Side chain changes in a minibinder against a superoxide dismutase family protein

The target is a superoxide dismutase family protein from Erythrobacteraceae, possibly one domain of it.

Target sequence: MIRFAAPPALALLIAGCAALPPGGGSLGSADLRTSDGRNAGTATLVASGQGVALDVALMNVPAGTRAIHIHERGECTPPDFQSAGAHLNPEGRQHGLENPRGAHLGDLPNIEVRATGTTRARFPLPGSRESVLARIFDSSGAAVVVHQNADDNVTDPAGNAGGRIVCGVLRPS

Starting binder sequence: QYYNSQNYEKNFEPYARLFFGNYVDKKREEGKKDFTPTPEDEKKFRKKFKKYMKEFRKEFEESQ

Predicted complex (target, then binder):
């Protein structure tokens, strides 16, 4: 009498599903709005190696080079979005990716918005996933803000970025 | 995506500086509070960071 061995590869096939959909990897998101309430797209916190990235998809945003930042308060009161407060800065640094005393955790490179008013960009955030999420989702929360001007990357406190034209509150998944 | 690929190249130095600052801060928090990076420390970090950003950019382009 011969018995059949169980197929040895079945358990390994289950473990081979490491490439999960991005939706399963969302750590938080923001619905972005313009000052007049139009849909301006989404920002999503996604896993990126051992850290976090901010994935941004814009629509209905004026074309050009625009500053984008994470702000320290999860509040987006139109039309000026001043309620979002300053740039997220838990380490007490100055503004600017090119500032030797910078940067804020919330400081990002400029985003290029296409002539269609759309763009997609992904920004790696410095620090561990746990540390970044704890700083974003503290008691004040956080917001994603797009500015009227480009960030000059050096001038404290806001890079001469001008008015706030898009805002969205980051919410944990 | 293709224009964002140009932005990654343009923004490499600002990003490298930002991530290097975080690296130094972590070293100081982990018990080397007077840690001062050498040029060799920065060179090694920048080499690894360039590799990380190349992979990060590729993953983003593939997600489009």
């Amino acid at each position: 009498m011969i018995r059949f061995a169980a197929p040895p590869a079945l358990a390994l096939l289950i473990a081979g599903c490491a490439a999960l959909p991005p939706g399963g990897g969302s750590l938080g998101s923001a619905d972005l709005r313009t000052s007049d309430g139009r849909n301006a797209g989404t920002a999503t916190l996604v896993a990126s190696g051992q850290g976090v990235a901010l994935d941004v998809a814009l629509m209905n945003v004026p074309a050009g080079t625009r500053a984008i930042h994470i702000h320290e308060r999860g509040e987006c009161t139109p039309p000026d979005f001043q309620s979002a407060g300053a740039h997220l800065n838990p380490e007490g640094r100055q503004h600017g990716l090119e500032n030797p005393r910078g940067a804020h955790l919330g400081d990002l490179p400029n985003i290029e918005v296409r002539a269609t008013g759309t763009t997609r960009a992904r920004f790696p955030l410095p620090g561990s996933r746990e540390s970044v999420l704890a700083r974003i989702f503290d008691s004040s929360g956080a917001a994603v803000v797009v500015h009227q001007n480009a960030d000059d990357n050096v001038t404290d406190p806001a890079g001469n970025a001008g008015g706030r034209i898009v805002c969205g509150v980051l919410r944990p998944s | 995506q293709y224009y964002n690929s140009q932005n990654y190249e343009k923004n490499f130095e600002p990003y490298a500086r930002l991530f290097f600052g975080n690296y130094v801060d972590k070293k100081r928090e982990e018990g080397k509070k007077d840690f001062t990076p050498t040029p060799e420390d920065e060179k090694k970090f920048r080499k690894k960071f360039k590799k990380y950003m190349k992979e990060f950019r590729k993953e983003f382009e593939e997600s489009q």

Every structure and binding effect described here is computed, and none is measured.

The first mutant carries Y8D and Y15W, both in helix 1. According to the structural model, the pair decreases binding relative to the starting design, which remains the baseline. Y8 only grazes target R122, and D8 has no lasting contact. W15 lies against target P109, F123 and P124, just as Y15 does, but the binder shifts, its N4 leaves target A121, and its Y52 loses a hydrogen bond to target S48. The larger ring may fit only by displacing the binder, though D8 could also be responsible.

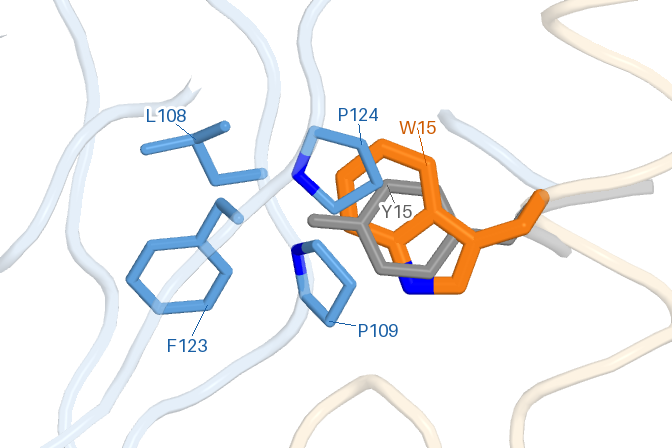
Y15W beside target L108, P109, F123 and P124, with the old side chain in gray, the new one in orange and target residues in blue. These views use one predicted model apiece and draw its polar contacts as dashes; some don't hold up in repeat predictions, and the text doesn't count them.

With R17F and K26L in helix 1 and F56L in helix 2, the binder is predicted to fall far below the baseline, and it cannot be placed reliably on the target. Beforehand, R17 and K26 barely reach the target, whereas F56 covers target S48, A53, R122, F123 and P124. Losing that broad aromatic contact is a plausible cause, though it is not isolated.

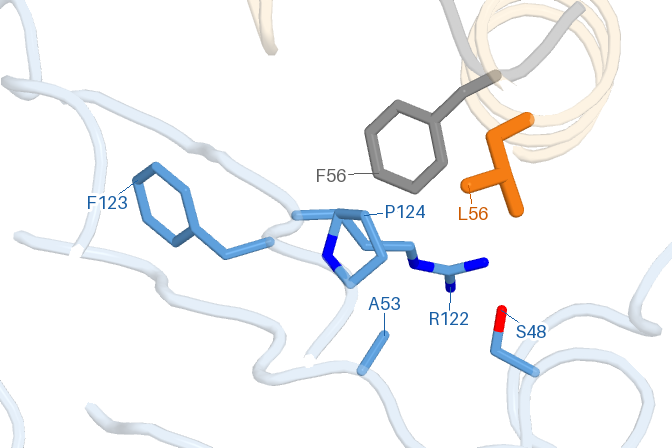
F56L with target S48, A53, R122, F123 and P124.

When N7W and L18M are introduced into helix 1, predicted binding improves, and this mutant becomes the baseline. N7 has no stable contact, while W7 reaches target P109 and F123. M18 keeps the leucine's contact with target P126 and trades target L97 for L105. The binder resettles, and its N4 leaves target A121. The extra nonpolar surface buried by tryptophan could explain the gain, but the flexible methionine may contribute.

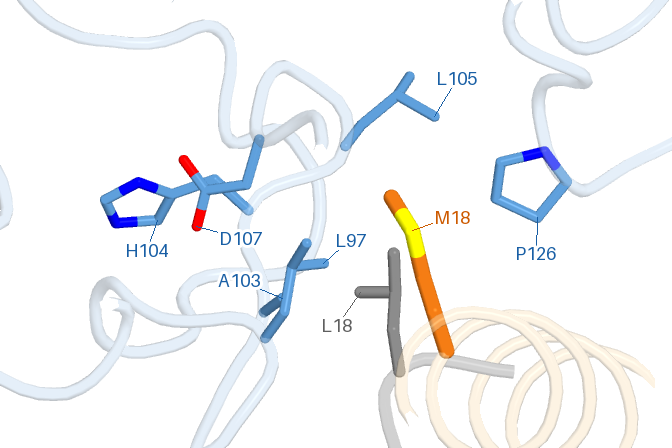
L18M among target L97, A103, H104, L105, D107 and P126.

Next come Y52K and E59R in helix 2, and modelled binding worsens sharply, with no dependable bound arrangement. In the baseline, Y52 rests on target I14 and P124 and hydrogen bonds to target S48, while E59 brushes target R122. Lysine probably replaces the ring poorly, and R59 may bring a positive charge too near the target's arginine.

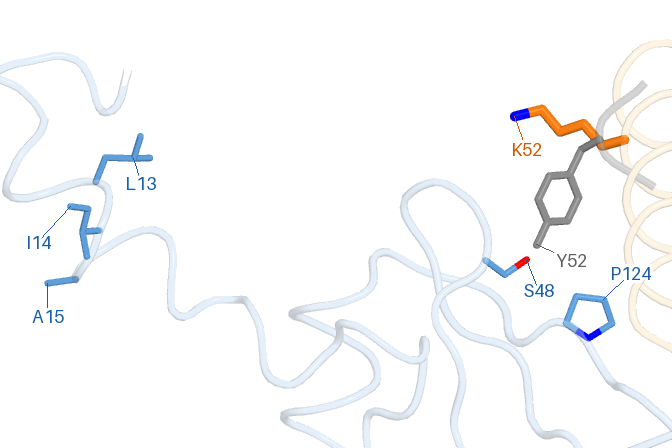
Y52K with target I14, S48 and P124.

The computed outcome for P14Q and Y15F in helix 1 plus K44E in helix 2 is a gain over the baseline, and all three are carried forward. Q14 stays against target L97 and adds a hydrogen bond to target E98, which proline cannot donate. F15 touches target F123 as well as P109 and P124, the tyrosine's partners in the baseline. Position 44 has no lasting contact either way. As the binder moves, its K10 forms a salt bridge with target E112 and its R17 bonds to the backbone of target N99, while W7 exchanges target P109 for A121. Binder M18 and G21 lose contacts with target L105 and R93, respectively. Both the new polar links and the ring's fit may help.

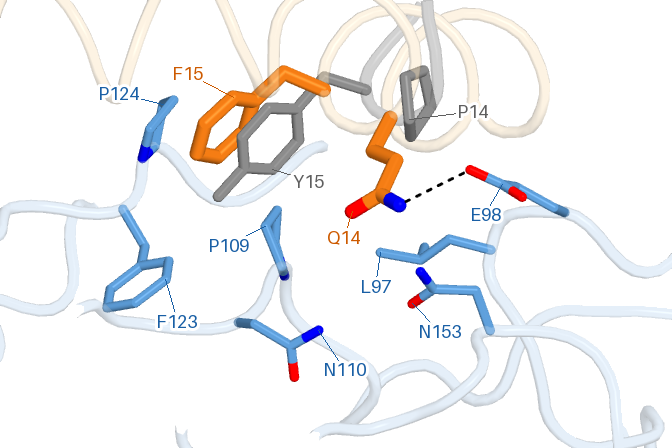
Y15F and P14Q with target L97, E98, P109, F123 and P124.

For F15Y and D25N in helix 1, the prediction is a large loss of affinity. Y15 keeps target P109 and P124 but loses F123, suggesting that a hydroxyl suits this nonpolar patch less well. The salt bridge from D25 to target R93 gives way to a hydrogen bond from N25 to target E91. Binder K10 also loses its bridge to target E112. Either change could contribute.

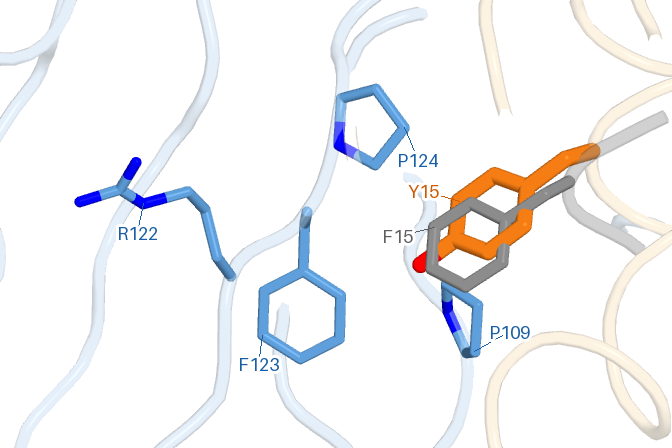
F15Y with target P109, R122, F123 and P124.

According to the model, F19M and D25K in helix 1 with S63H in helix 2 greatly decrease binding, leaving the binder's placement uncertain. The changes remove the F19 ring from target P124, L125 and P126, reverse the charge paired with target R93, and replace a serine that hydrogen bonds to target R122. Their separate costs are unknown.

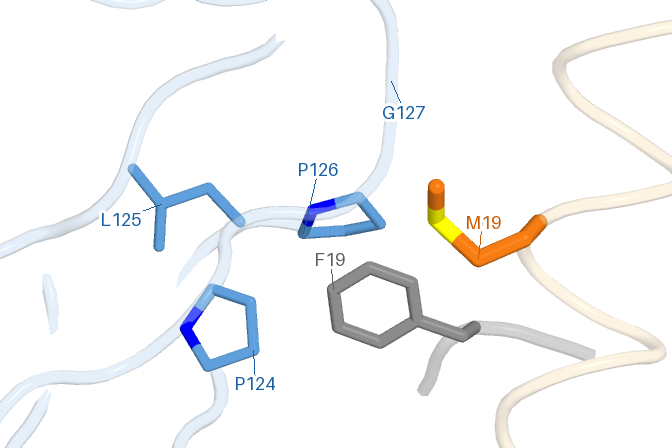
F19M with target P124, L125, P126 and G127.

With N11P and F19I in place, the binder is expected to underperform the baseline by a wide margin, and no convincing complex emerges. N11 normally sits on target P109, and proline, which lacks a backbone amide hydrogen, may distort helix 1 there. The branched isoleucine may also cover target P124 through P126 less well than phenylalanine does.

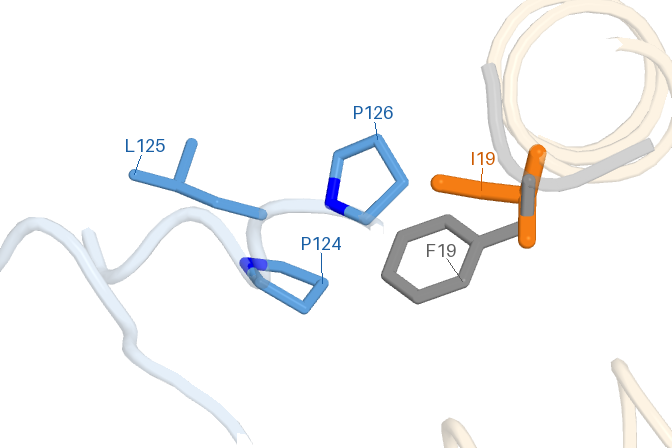
F19I laid onto the earlier design's pose, with target P124, L125 and P126.

When N11Y enters helix 1 and F60E enters helix 2, predicted binding declines steeply. Y11 retains target P109, adds contact with L97 and E98, and hydrogen bonds to target E98 and N153. However, E60 only skims target R122, where F60 lies along the strand from R120 to R122. The binder shifts, and its W7 and Y8 lose hydrogen bonds to the backbones of target N110 and R122. The added contacts at one position apparently fail to offset the disruption elsewhere.

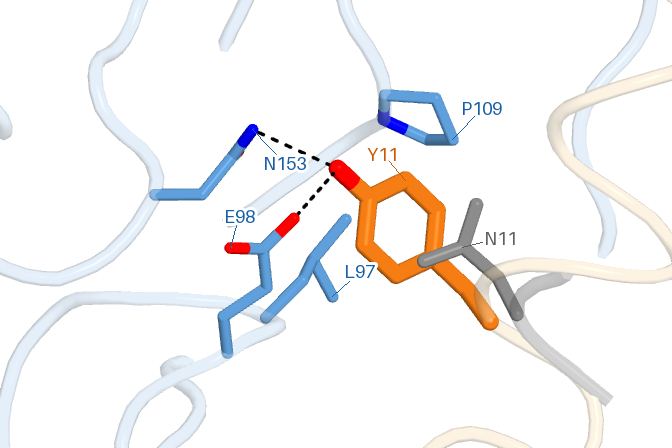
N11Y with target L97, E98, P109 and N153, the old binder laid onto the new pose.

The modelled outcome for E29K in helix 1 and F60Y in helix 2 is a gain, making this the new baseline. E29 has no steady partner, whereas K29 forms a salt bridge with target E91, despite lying near the positive target R135. Y60 keeps a ring against target R122 but gives up the phenylalanine's contacts with R120 and A121. Binder R17 gains contact with target E98. The new charge pair is a reasonable explanation, although neither change is tested alone.

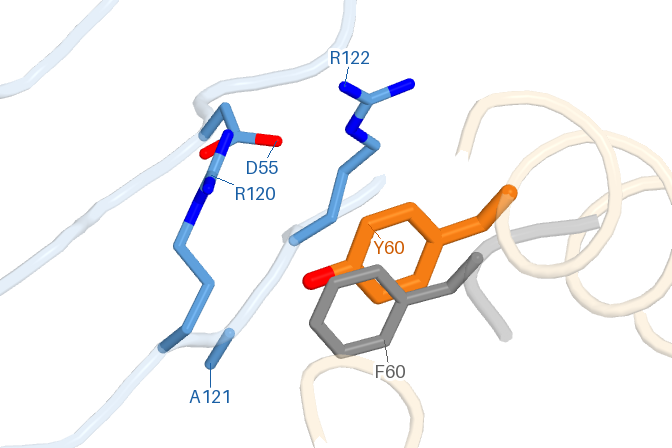
F60Y with target D55, R120, A121 and R122.

For the loop changes N4A and K32E, the prediction is essentially unchanged affinity, and the baseline stays. Neither position holds the target before or after, which probably explains the tolerance. Elsewhere, binder Y3 picks up target R114, and binder R17 loses its bond to target N99.

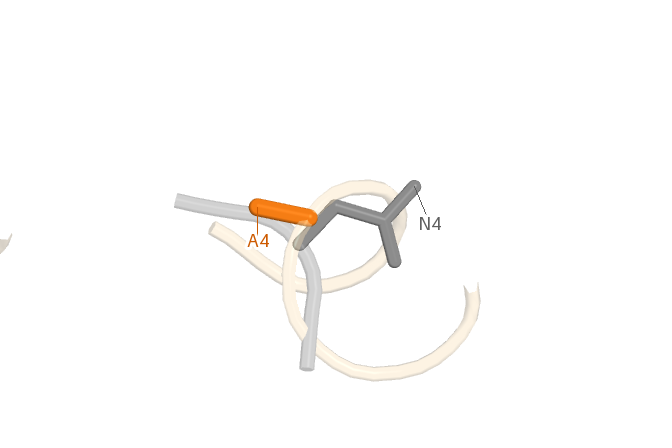
N4A, with no target residue near enough to be drawn.

According to the structural model, Q1M at the amino terminus, Y23A in helix 1 and Y60T in helix 2 together decrease binding greatly. Position 1 goes from grazing target R114 to resting on target R120. Y23 lies against target M1 and I2, while A23 meets target L10 and L13 in a shifted complex. T60 scarcely reaches target R122, and the bridge from binder K10 to target E112 disappears. As with F60E, a large loss accompanies removal of the ring at 60, though losing the ring at 23 may matter too.

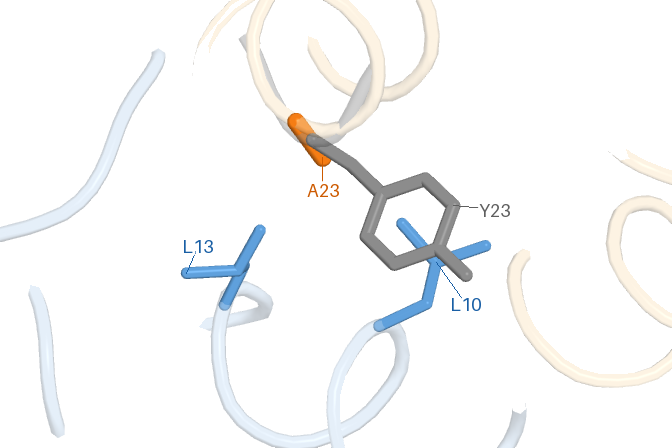
Y23A with target L10 and L13, the old binder laid onto the new pose.

With M18R and Y23W in helix 1, the binder is predicted to trail the baseline badly. R18 keeps the methionine's contacts with target L97 and P126 but swaps P109 for L105. W23 leaves target M1 and I2 and merely brushes target A6. The binder moves, and its R17 loses its packing against target L97 and its bond to N99. A charge among nonpolar residues may be costly at 18, and tryptophan may fit poorly at 23.

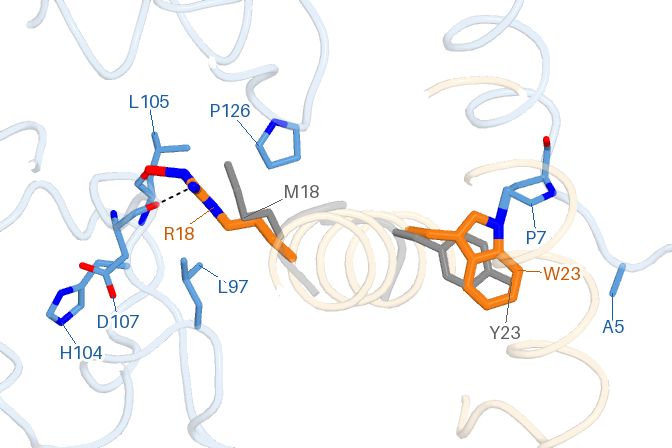
M18R and Y23W with target A5, P7, L97, L105 and P126.

When F15A and R17K are introduced into helix 1, computed binding drops sharply. Alanine loses the ring's hold on target P109, F123 and P124. Lysine preserves the arginine's charge but neither its hydrogen bonds to the backbones of target L97 and N99 nor its packing on L97 and E98. The binder repositions, taking its W7 from target A121 and F123 over to L97 and E98. Both original side chains may help to seat the helix.

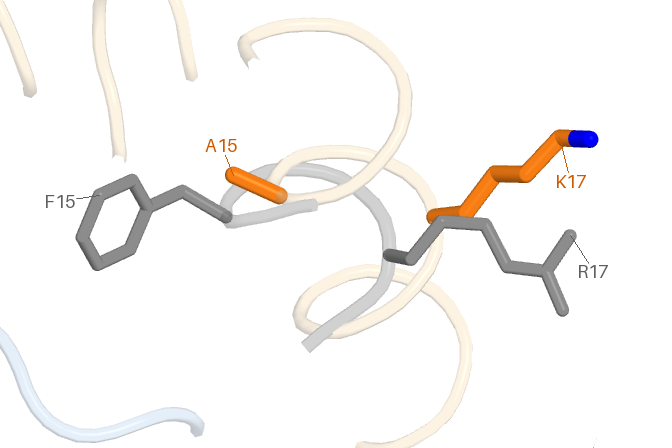
R17K and F15A, the old binder laid onto the new pose, with no target residue near enough to be drawn.

Here the changes are Q14L and F19M in helix 1 and F56T in helix 2, and predicted binding worsens greatly, with no trustworthy placement. Leucine cannot make the hydrogen bond from Q14 to target E98. The other changes remove rings that share target P124, with F19 extending to target L125 and P126 and F56 to target A53 and R122. This plausibly dismantles the nonpolar center of the interface.

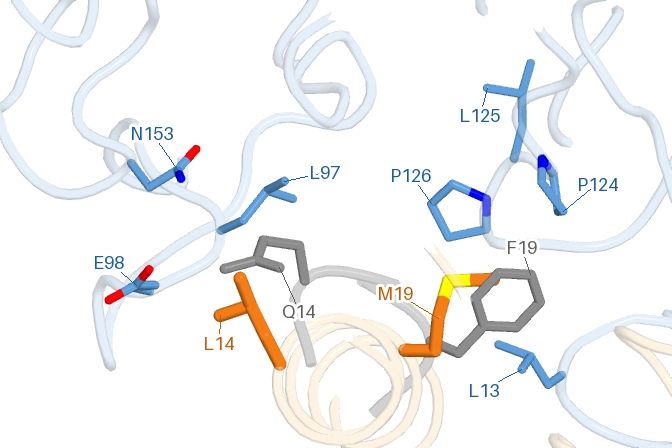
F19M and Q14L with target L97, E98, P124, L125 and P126.

The predicted outcome for D25N in helix 1 and D41L in helix 2 is roughly a wash, and neither is kept. D25 pairs with target R93 but also sits near the negative target E91, so neutral N25, which only grazes E91, may shed an attraction and a repulsion together. Position 41 has no lasting contact either way, and binder R17 loses its bond to target N99. This points toward F15Y as the cause of the earlier loss with D25N, although the baseline has since changed.

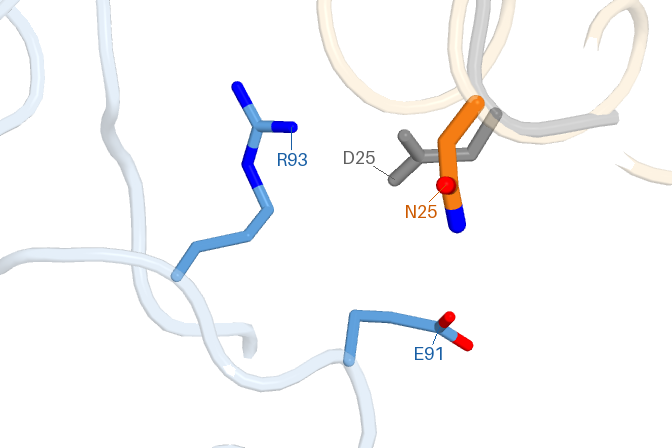
D25N with target E91 and R93.

The best design overall carries N7W, P14Q, Y15F, L18M, E29K, K44E and F60Y. It is predicted to bind far better than the start, and its interface is modelled with confidence.

Final binder sequence: QYYNSQWYEKNFEQFARMFFGNYVDKKRKEGKKDFTPTPEDEKEFRKKFKKYMKEFRKEYEESQ

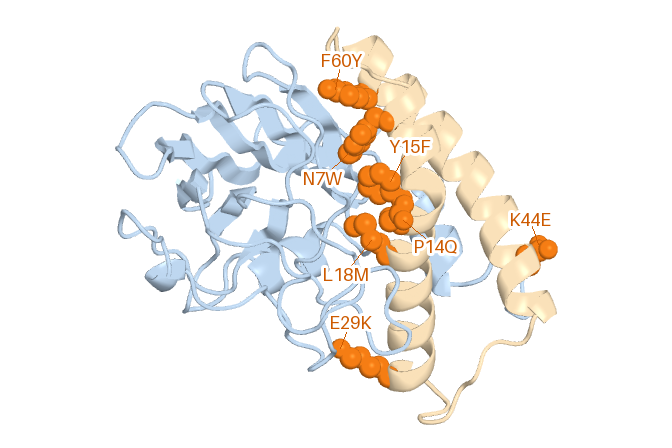
The final complex, with the target in pale blue, the binder in pale orange and side chains that differ from the start as orange spheres.

The predictions favor a binder that covers target P109 and the stretch from A121 to P126 with nonpolar, mostly aromatic side chains. Binder W7, F15, M18 and F19 do this from helix 1, and Y52, M53, F56 and a ring at 60 do it from helix 2. Around that center, the models favor matched polar groups: binder K10 with target E112, binder Q14 with target E98, binder R17 with the backbone of target L97 and N99, and binder K29 with target E91. Binder positions 4, 32 and 41 appear tolerant, and position 25 can apparently be neutral in the final background.

Because the changes come in groups, preferences at single positions are inferences. With that limit, the predictions argue against removing the rings at binder positions 15, 19, 23, 52, 56 and 60, or enlarging those at 15 and 23. They also disfavor proline or tyrosine at 11, replacement of R17, and positive charge at 18 or 25.